# Side-chain replacements in a minibinder against an HTH gntR-type domain-containing protein

Target sequence: MMLSVDPRSAVPPFEQIRVQVLALIHSGALKPETRLPTVRKLAADLGLAPNTVARAYRELELNGAIETRGRHGTFVSAHDDPVHRQAQKAAEEYAHQIRTLGLGYQDAHAFLTTAFGVKAPSLPIDESGERAERLIHG

Starting binder sequence: MSEERYDAYIRIEAQVGAWLVRMAGGSEEEQRRAMRRIAEKLRGVPNDLDRLLRAAASYDIELREELERQ

Predicted complex (target, then binder):
């Protein structure tokens, strides 16, 4: 995968990476299930700090364009499902509305949690409720 | 967005066009021609990131289809 990053651009390097990867996916040049280079390899290839590439990958993953599969690496997402596309569009519209109200991600998450009918927990959620109760009551 | 960032995003999207041509076996001259064509088309798009990226995606698809017909 060959990307071009201009360190003098008004667009930060992580955003240049993100936009180019998205464009290659949407054009079909990067097919679903294509393995991406590791963060370290791509950073070395581009002459960038690993954290810059890691940020780009994280944002691509949050948007559902790529998936991390543990030790197997990172892959272009296979989600060309109409239901998932419709859900993604709805989420983008929701995020826009939240920002129009002057609110942020934490607010968006809390409102969404309430909308799904999930109560805010009185106790921290963990895999062992016994440990969480001990910490709270201790 | 600022005019400087608008121009920068256009350059990024033009480079994607050069990439598509290069992957199809196009010469350096053909790559530069594609960059100029895409940049010119995108400068007709309002200074709005969402509109710019959507227009670029359409132009990239058209270019890829054109290259496949060649």
């Amino acid at each position: 995968m060959m990307l071009s990053v201009d360190p003098r651009s008004a667009v930060p390097p992580f955003e240049q990476i993100r936009v180019q990867v998205l464009a290659l996916i949407h054009s079909g040049a990067l097919k679903p299930e294509t393995r991406l280079p590791t963060v370290r390899k791509l950073a070395a290839d581009l002459g960038l700090a690993p954290n810059t590439v890691a940020r780009a990958y994280r944002e691509l993953e949050l948007n559902g364009a790529i998936e991390t599969r543990g030790r197997h690496g990172t892959f272009v997402s296979a989600h060309d499902d109409p239901v998932h596309r419709q859900a993604q569009k709805a989420a983008e519209e929701y995020a826009h509305q939240i920002r129009t109200l002057g609110l942020g991600y934490q607010d968006a998450h809390a409102f969404l949690t309430t909308a799904f009918g999930v109560k805010a927990p009185s106790l921290p959620i963990d895999e062992s409720g016994e440990r969480a109760e001990r910490l709270i009551h201790g | 967005m600022s005019e400087e960032r608008y121009d920068a995003y256009i350059r990024i999207e033009a480079q994607v066009g050069a990439w598509l041509v290069r992957m199809a076996g196009g010469s350096e001259e053909e790559q530069r021609r594609a960059m100029r064509r895409i940049a010119e088309k995108l400068r007709g798009v309002p200074n709005d990131l969402d509109r710019l990226l959507r227009a670029a995606a359409s132009y990239d698809i058209e270019l890829r289809e054109e290259l496949e017909r060649q």

The target is an HTH gntR-type domain-containing protein from Actinomycetes, possibly a single domain of it. The site runs from the target's N-terminal residues, Met1 to Ser4, through a loop at Ser9 to Pro12, along a helical face from Glu15 to Ser27, and into a loop carrying Gly28, Ala29 and Lys31. The 70-residue binder meets it with helices 1 and 3.

All structures and outcomes here are computed predictions rather than measurements, and real binding may differ. Each trial is compared with the incumbent, the best design up to that point. Below, target residues are labelled as such, and all others belong to the binder.

## Trial 1: Arg54 to Lys, Ile61 to Arg

Both positions lie on helix 3, where Arg54 has no steady partner and Ile61 only grazes target His26 and Ser27. Predicted binding is stronger, and the variant becomes the incumbent. Arg61 hydrogen-bonds to the backbone of target His26, while Lys54 remains unengaged. Carbonyls near a helix end often accept such bonds, so Arg61 is a plausible contributor, though the pair is not separated.

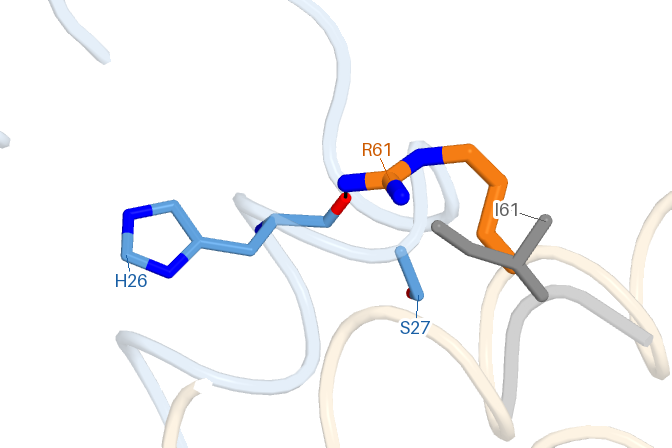
Ile61 to Arg beside target His26 and Ser27, with the old side chain gray, the new one orange and target residues blue. Here and below, any dashes link polar atoms that lie close in one sampled model; some don't hold up in repeat predictions, and the text doesn't count them.

## Trial 2: Val16 to Leu, Arg61 to Ala

Val16, on helix 1, rests against target Gln20, Ala23 and Leu24, and Arg61 holds its backbone bond. The variant is predicted to bind far more weakly and cannot be placed reliably on the target. Leucine may crowd a snug site and alanine cannot make the side-chain bond, but neither explanation can be checked.

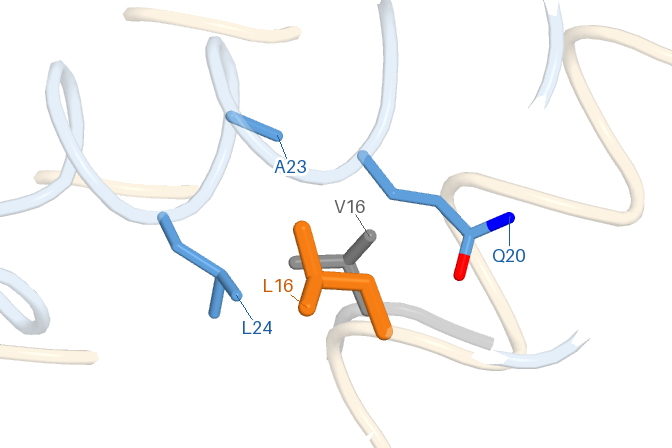
Val16 to Leu, laid onto the earlier pose, with target Gln20, Ala23 and Leu24.

## Trial 3: Arg5 to Pro, Arg64 to Met

Arg5 on helix 1 and Arg64 on helix 3 hydrogen-bond to the backbone of target Ala10 and Ser27, respectively. Predicted binding is much weaker, again without a trustworthy docked arrangement. Proline could disturb the start of helix 1, although its effect cannot be told apart from methionine's.

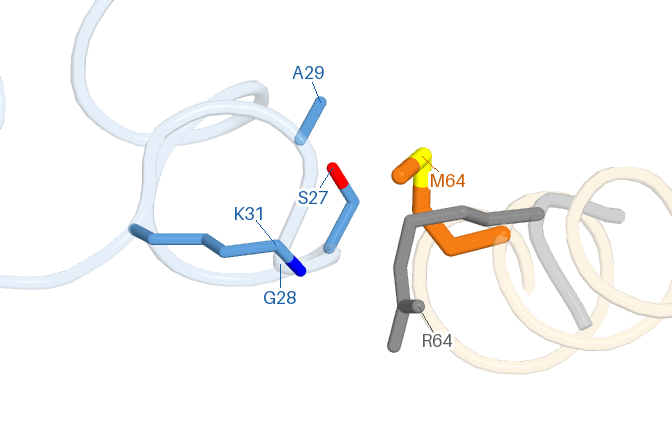
Arg64 to Met, laid onto the earlier pose, with target Ser27, Gly28, Ala29 and Lys31.

## Trial 4: Asp60 to Leu

Asp60, on helix 3, lies against target Ser27. This single replacement makes predicted binding far stronger and is carried forward. Leu60 merely brushes target Ala23 and Ser27, but Ile12 now packs against target Val19, and Arg22 against target Met2. With so little direct contact, the benefit probably comes from removing a carboxylate that is costly to shield from water against an uncharged surface.

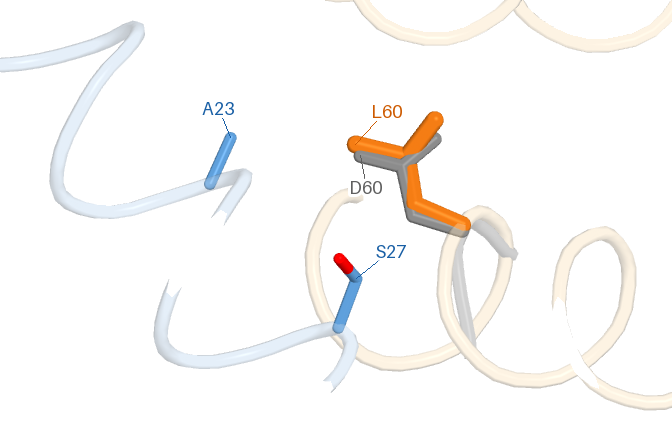
Asp60 to Leu, with target Ala23 and Ser27.

## Trial 5: Gln15 to Ser, Arg64 to Asn

Gln15, on helix 1, just reaches target Ser4. Arg64 bonds to target Ser27 and lies over the following loop, near the like charge of target Lys31. Predicted binding is about the same, so the incumbent stays. Asn64 keeps the backbone bond but not the packing, and Glu68 gains a salt bridge to target Lys31. Gains and losses may cancel.

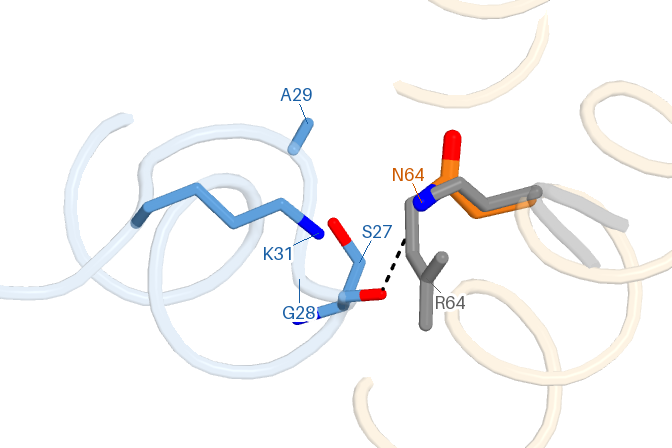
Arg64 to Asn, with target Ser27, Gly28, Ala29 and Lys31.

## Trial 6: Asp50 to His, Arg61 to Gln

On helix 3, Asp50 grazes target Gln86, while Arg61 engages target His26 and Ser27. The pair gives far weaker predicted binding. His50 has no stable contact, and Gln61 still rests on target Ser27 but lacks the backbone bond. That loss may matter in this incumbent, though the histidine could also be responsible.

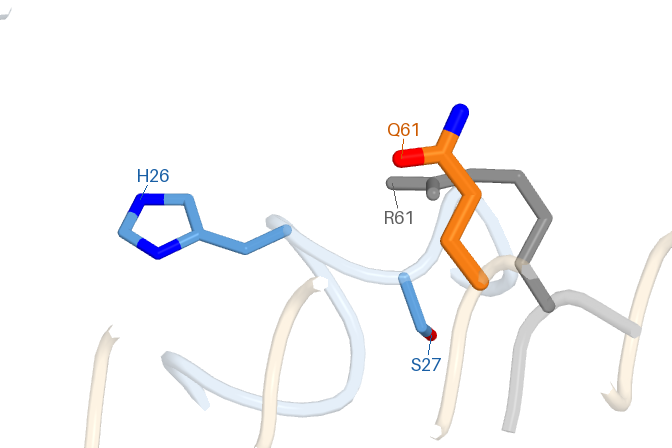
Arg61 to Gln, with target His26 and Ser27.

## Trial 7: Ala8 to Asn, Arg64 to Tyr

Ala8, on helix 1, skims the target loop from Ser9 to Val11, and Arg64 bonds to target Ser27. Binding is predicted to be much weaker. Asn8 sits as lightly as alanine, while Tyr64 exchanges the backbone bond for one to target Lys31. The contacts do not show which replacement is costly.

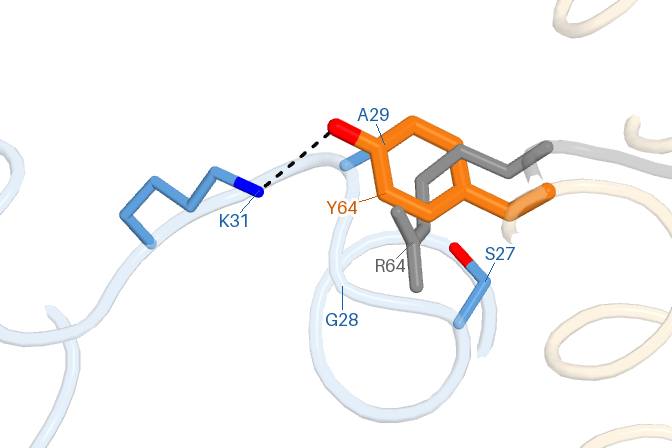
Arg64 to Tyr, with target Ser27, Gly28, Ala29 and Lys31.

## Trial 8: Gln15 to Leu

Gln15 has only its glancing contact with target Ser4. Predicted binding comes out far weaker. Leu15 finds no steady partner, and packing disappears between Arg5 and target Ala10 and between Leu53 and target Val19. These distant losses suggest a shift in how the binder sits, which the local contacts do not explain.

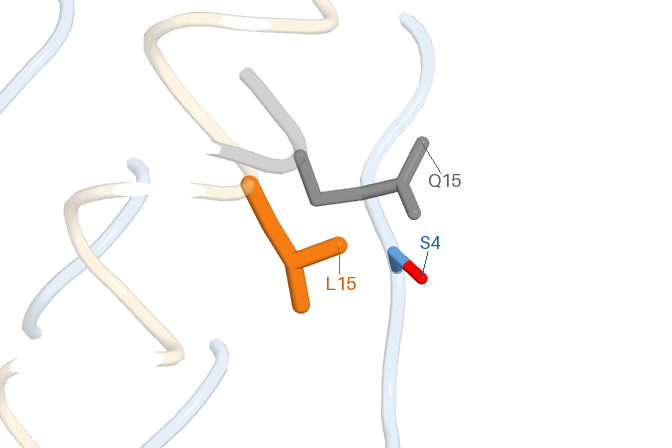
Gln15 to Leu, with target Ser4.

## Trial 9: Trp19 to Val, Leu60 to Asn

Trp19, on helix 1, covers target Met2 and Leu3, and Leu60 brushes target Ala23 and Ser27. Together the replacements leave predicted binding much weaker. Val19 retains only target Met2, Asn60 grazes only target Ser27, and the same distant packing is lost as in trial 8. Valine and asparagine are both relatively poor helix formers, but the cause remains unresolved.

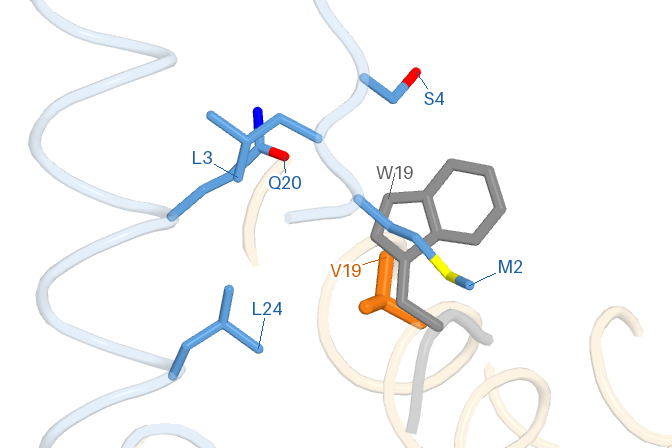
Trp19 to Val, with target Met2, Leu3, Ser4, Gln20 and Leu24.

## Trial 10: Glu13 to Phe, Trp19 to Asn

Glu13, on helix 1, hardly reaches target Val19 and Ala23, while Trp19 lies on target Met2 and Leu3. Predicted binding is stronger, and both replacements enter the incumbent.

Phe13 packs against target Val19 and Ala23, a nonpolar patch that should suit a ring better than a carboxylate. Asn19 hydrogen-bonds to target Ser4 and the backbone of target Met2. Arg22 and Met23 engage target Met1, and Leu53 reaches target Leu22, although helix 1 loses some other packing. Either replacement, or both, could supply the gain.

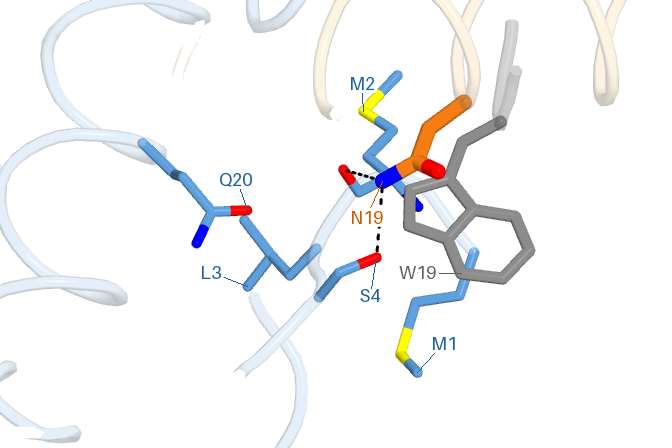
Trp19 to Asn, with target Met1, Met2, Leu3 and Ser4.

## Trial 11: Asn19 to Glu

Asn19 bonds to target Met2 and Ser4. With glutamate, predicted binding hardly changes, and asparagine is retained. Glu19 only grazes target Met2, and Arg22 loses its bond to target Met1. These N-terminal hydrogen bonds therefore seem to contribute little.

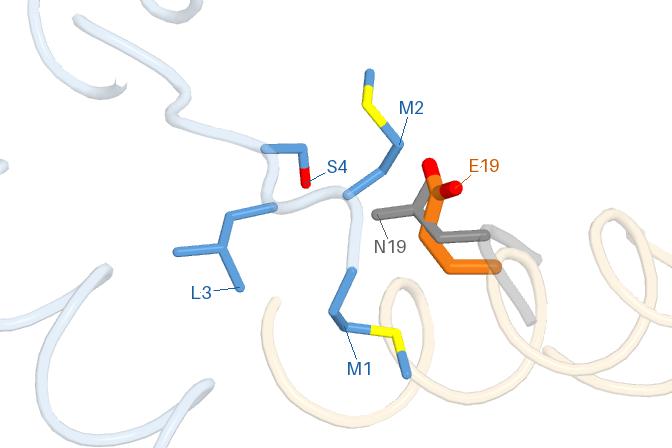
Asn19 to Glu, with target Met1, Met2, Leu3 and Ser4.

## Trial 12: Arg51 to Thr, Arg61 to Thr

Arg51, on helix 3, has no regular contact, whereas Arg61 bonds to the backbone of target His26. The prediction is level with the incumbent, which stays. Thr51 is also unengaged, and Thr61 bonds to the backbone of target Ser27, perhaps an adequate substitute.

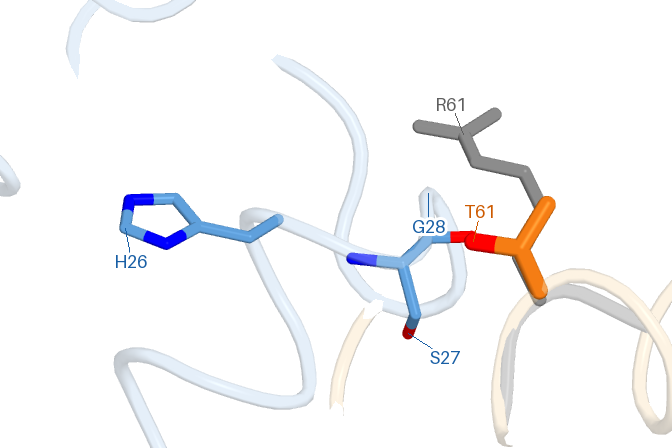
Arg61 to Thr, with target His26, Ser27 and Gly28.

## Trial 13: Ala8 to Val, Arg64 to Ser

Ala8 skims the loop around target Val11, and Arg64 spans target Ser27 to Ala29. Predicted binding is essentially unchanged, and neither replacement is kept. Val8 packs against target Val11 and Leu20 against target Ala29, while Ser64 loses the backbone bond. The added packing may offset that loss, or neither may matter much.

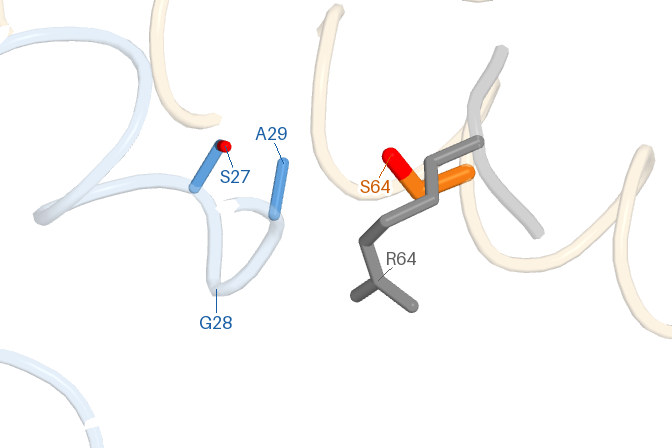
Arg64 to Ser, with target Ser27, Gly28 and Ala29.

## Trial 14: Ile12 to Thr, Lys54 to Arg

Ile12, on helix 1, sits among target Val11, Gln16 and Gln20, and Lys54 has no steady partner. No clear change in predicted binding follows, so the incumbent stands. Thr12 keeps both target glutamines but loses the valine, and Arg54 stays unengaged. Threonine's similar branching probably preserves enough of the fit.

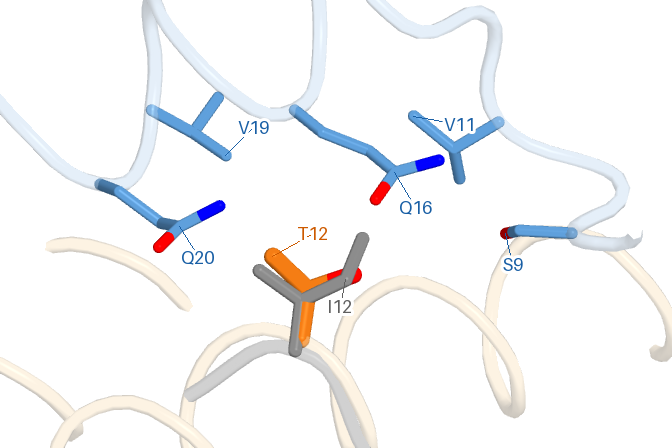
Ile12 to Thr, with target Val11, Gln16, Val19 and Gln20.

## Trial 15: Arg5 to Glu, Met23 to Gln

At opposite ends of helix 1, Arg5 bonds to target Ala10 and Met23 rests on target Met1 and Met2. Predicted binding holds steady, and the pair is not adopted. Glu5 loses the bond, while Gln23 keeps both contacts. Tolerance of a charge reversal suggests that Arg5 is not essential here.

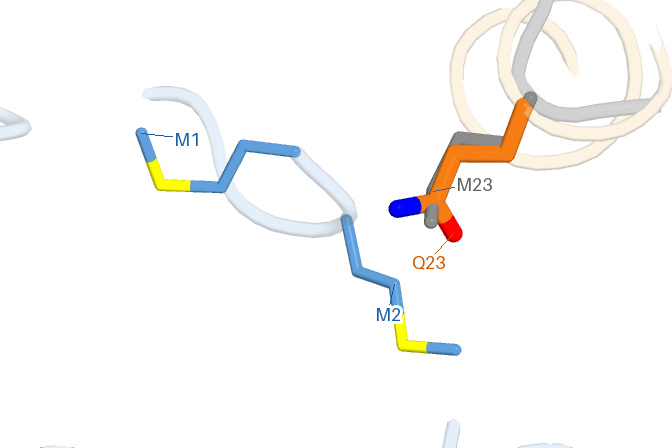
Met23 to Gln, with target Met1 and Met2.

## Trial 16: Asp50 to Ala, Leu53 to Phe

Asp50 now has no lasting contact, and Leu53, a turn along helix 3, meets target Leu22 and Ala23. The variant roughly matches the incumbent in predicted binding and does not displace it. Ala50 remains unengaged, and Phe53 adds target His26 to its partners. There appears to be room for a ring but little reward.

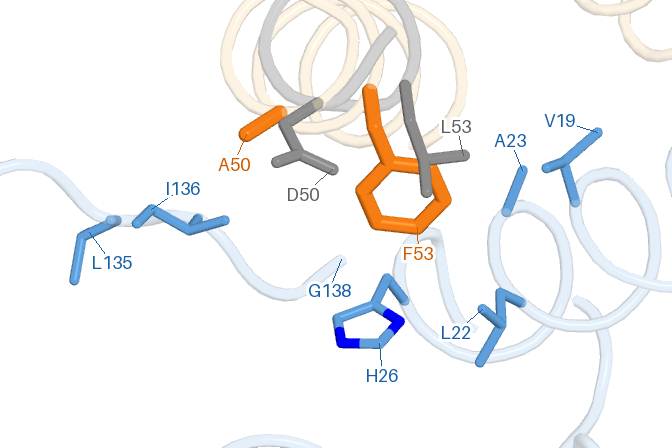
Leu53 to Phe and Asp50 to Ala, with target residues including Leu22, Ala23 and His26.

## Trial 17: Arg61 to Gln, Arg64 to Tyr

These arginines bond to the backbone of target His26 and Ser27. Predicted binding is about the same, and the incumbent remains. Both bonds vanish, though Gln61 and Tyr64 keep the packing. Each replacement belonged to a variant predicted to be far weaker in trial 6 or 7, so either its partner there did the damage or the present incumbent depends less on these bonds.

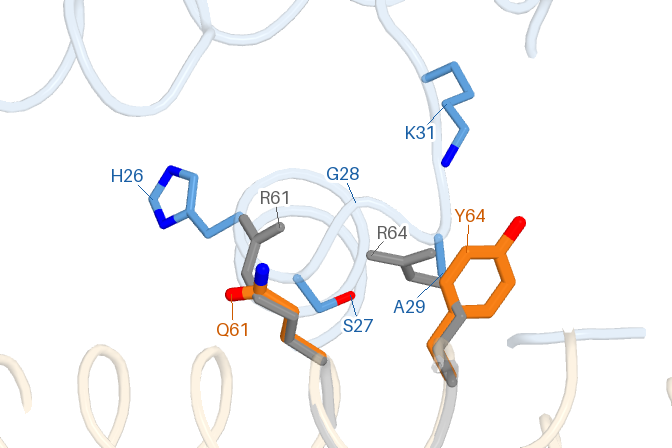
Arg64 to Tyr and Arg61 to Gln, with target His26 to Ala29 and Lys31.

## Trial 18: Leu60 to Ser, Arg64 to Gln

Leu60 lightly touches target Ala23 and Ser27, and Arg64 bonds to the latter's backbone. Predicted binding shows little difference, and neither replacement is kept. Ser60 grazes target Ser27, Gln64 bonds to its backbone and side chain, and Ala57 packs against it. This fits the idea that losing aspartate matters more than gaining leucine, although Gln64 may be compensating.

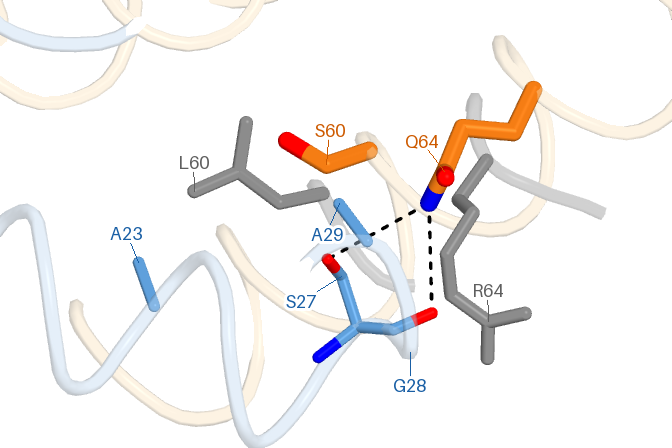
Arg64 to Gln and Leu60 to Ser, with target Ala23, Ser27, Gly28 and Ala29.

## The final design

The best design overall is the variant from trial 10: MSEERYDAYIRIFAQVGANLVRMAGGSEEEQRRAMRRIAEKLRGVPNDLDRLLKAAASYLRELREELERQ

It carries Glu13 to Phe, Trp19 to Asn, Arg54 to Lys, Asp60 to Leu and Ile61 to Arg. Its predicted binding is far stronger than the starting design's, and its interface is modelled with confidence.

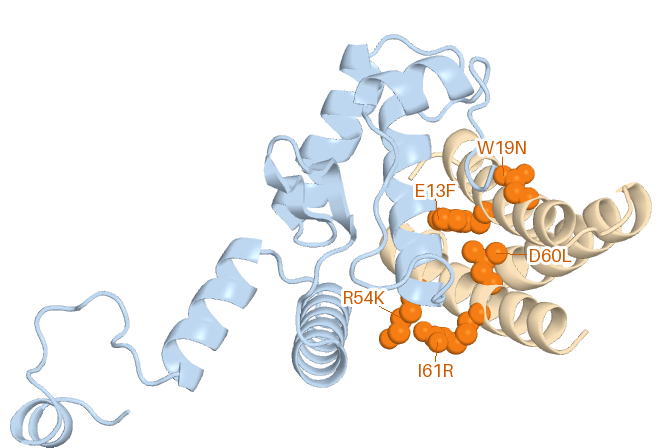
The final complex, with the target pale blue, the binder pale orange and side chains that differ from the start as orange spheres.

## What this target wants from a binder

The predictions favor a largely nonpolar surface against the target helix. Tyr9, Ile12, Phe13 and Val16 provide it from helix 1, with Tyr9 also hydrogen-bonding to target Glu15, and Leu53 and Ala57 continue it on helix 3. Threonine at 12 and phenylalanine at 53 are tolerated. The clearest isolated gain is leucine in place of aspartate at 60, where the absence of negative charge seems more important than bulk.

At the edges, Arg5, Asn19, Arg22, Arg61 and Arg64 hydrogen-bond to the target backbone. Polar side chains suit these positions, but in the final design each bond can be lost with little predicted effect.

The predictions argue against aspartate at 60 and leucine at 15, where glutamine or serine is accommodated. Proline at 5, asparagine at 8 or 60, leucine at 16, valine at 19, histidine at 50, alanine at 61 and methionine at 64 also deserve caution, although each appears only in a pair, so its own cost is unknown.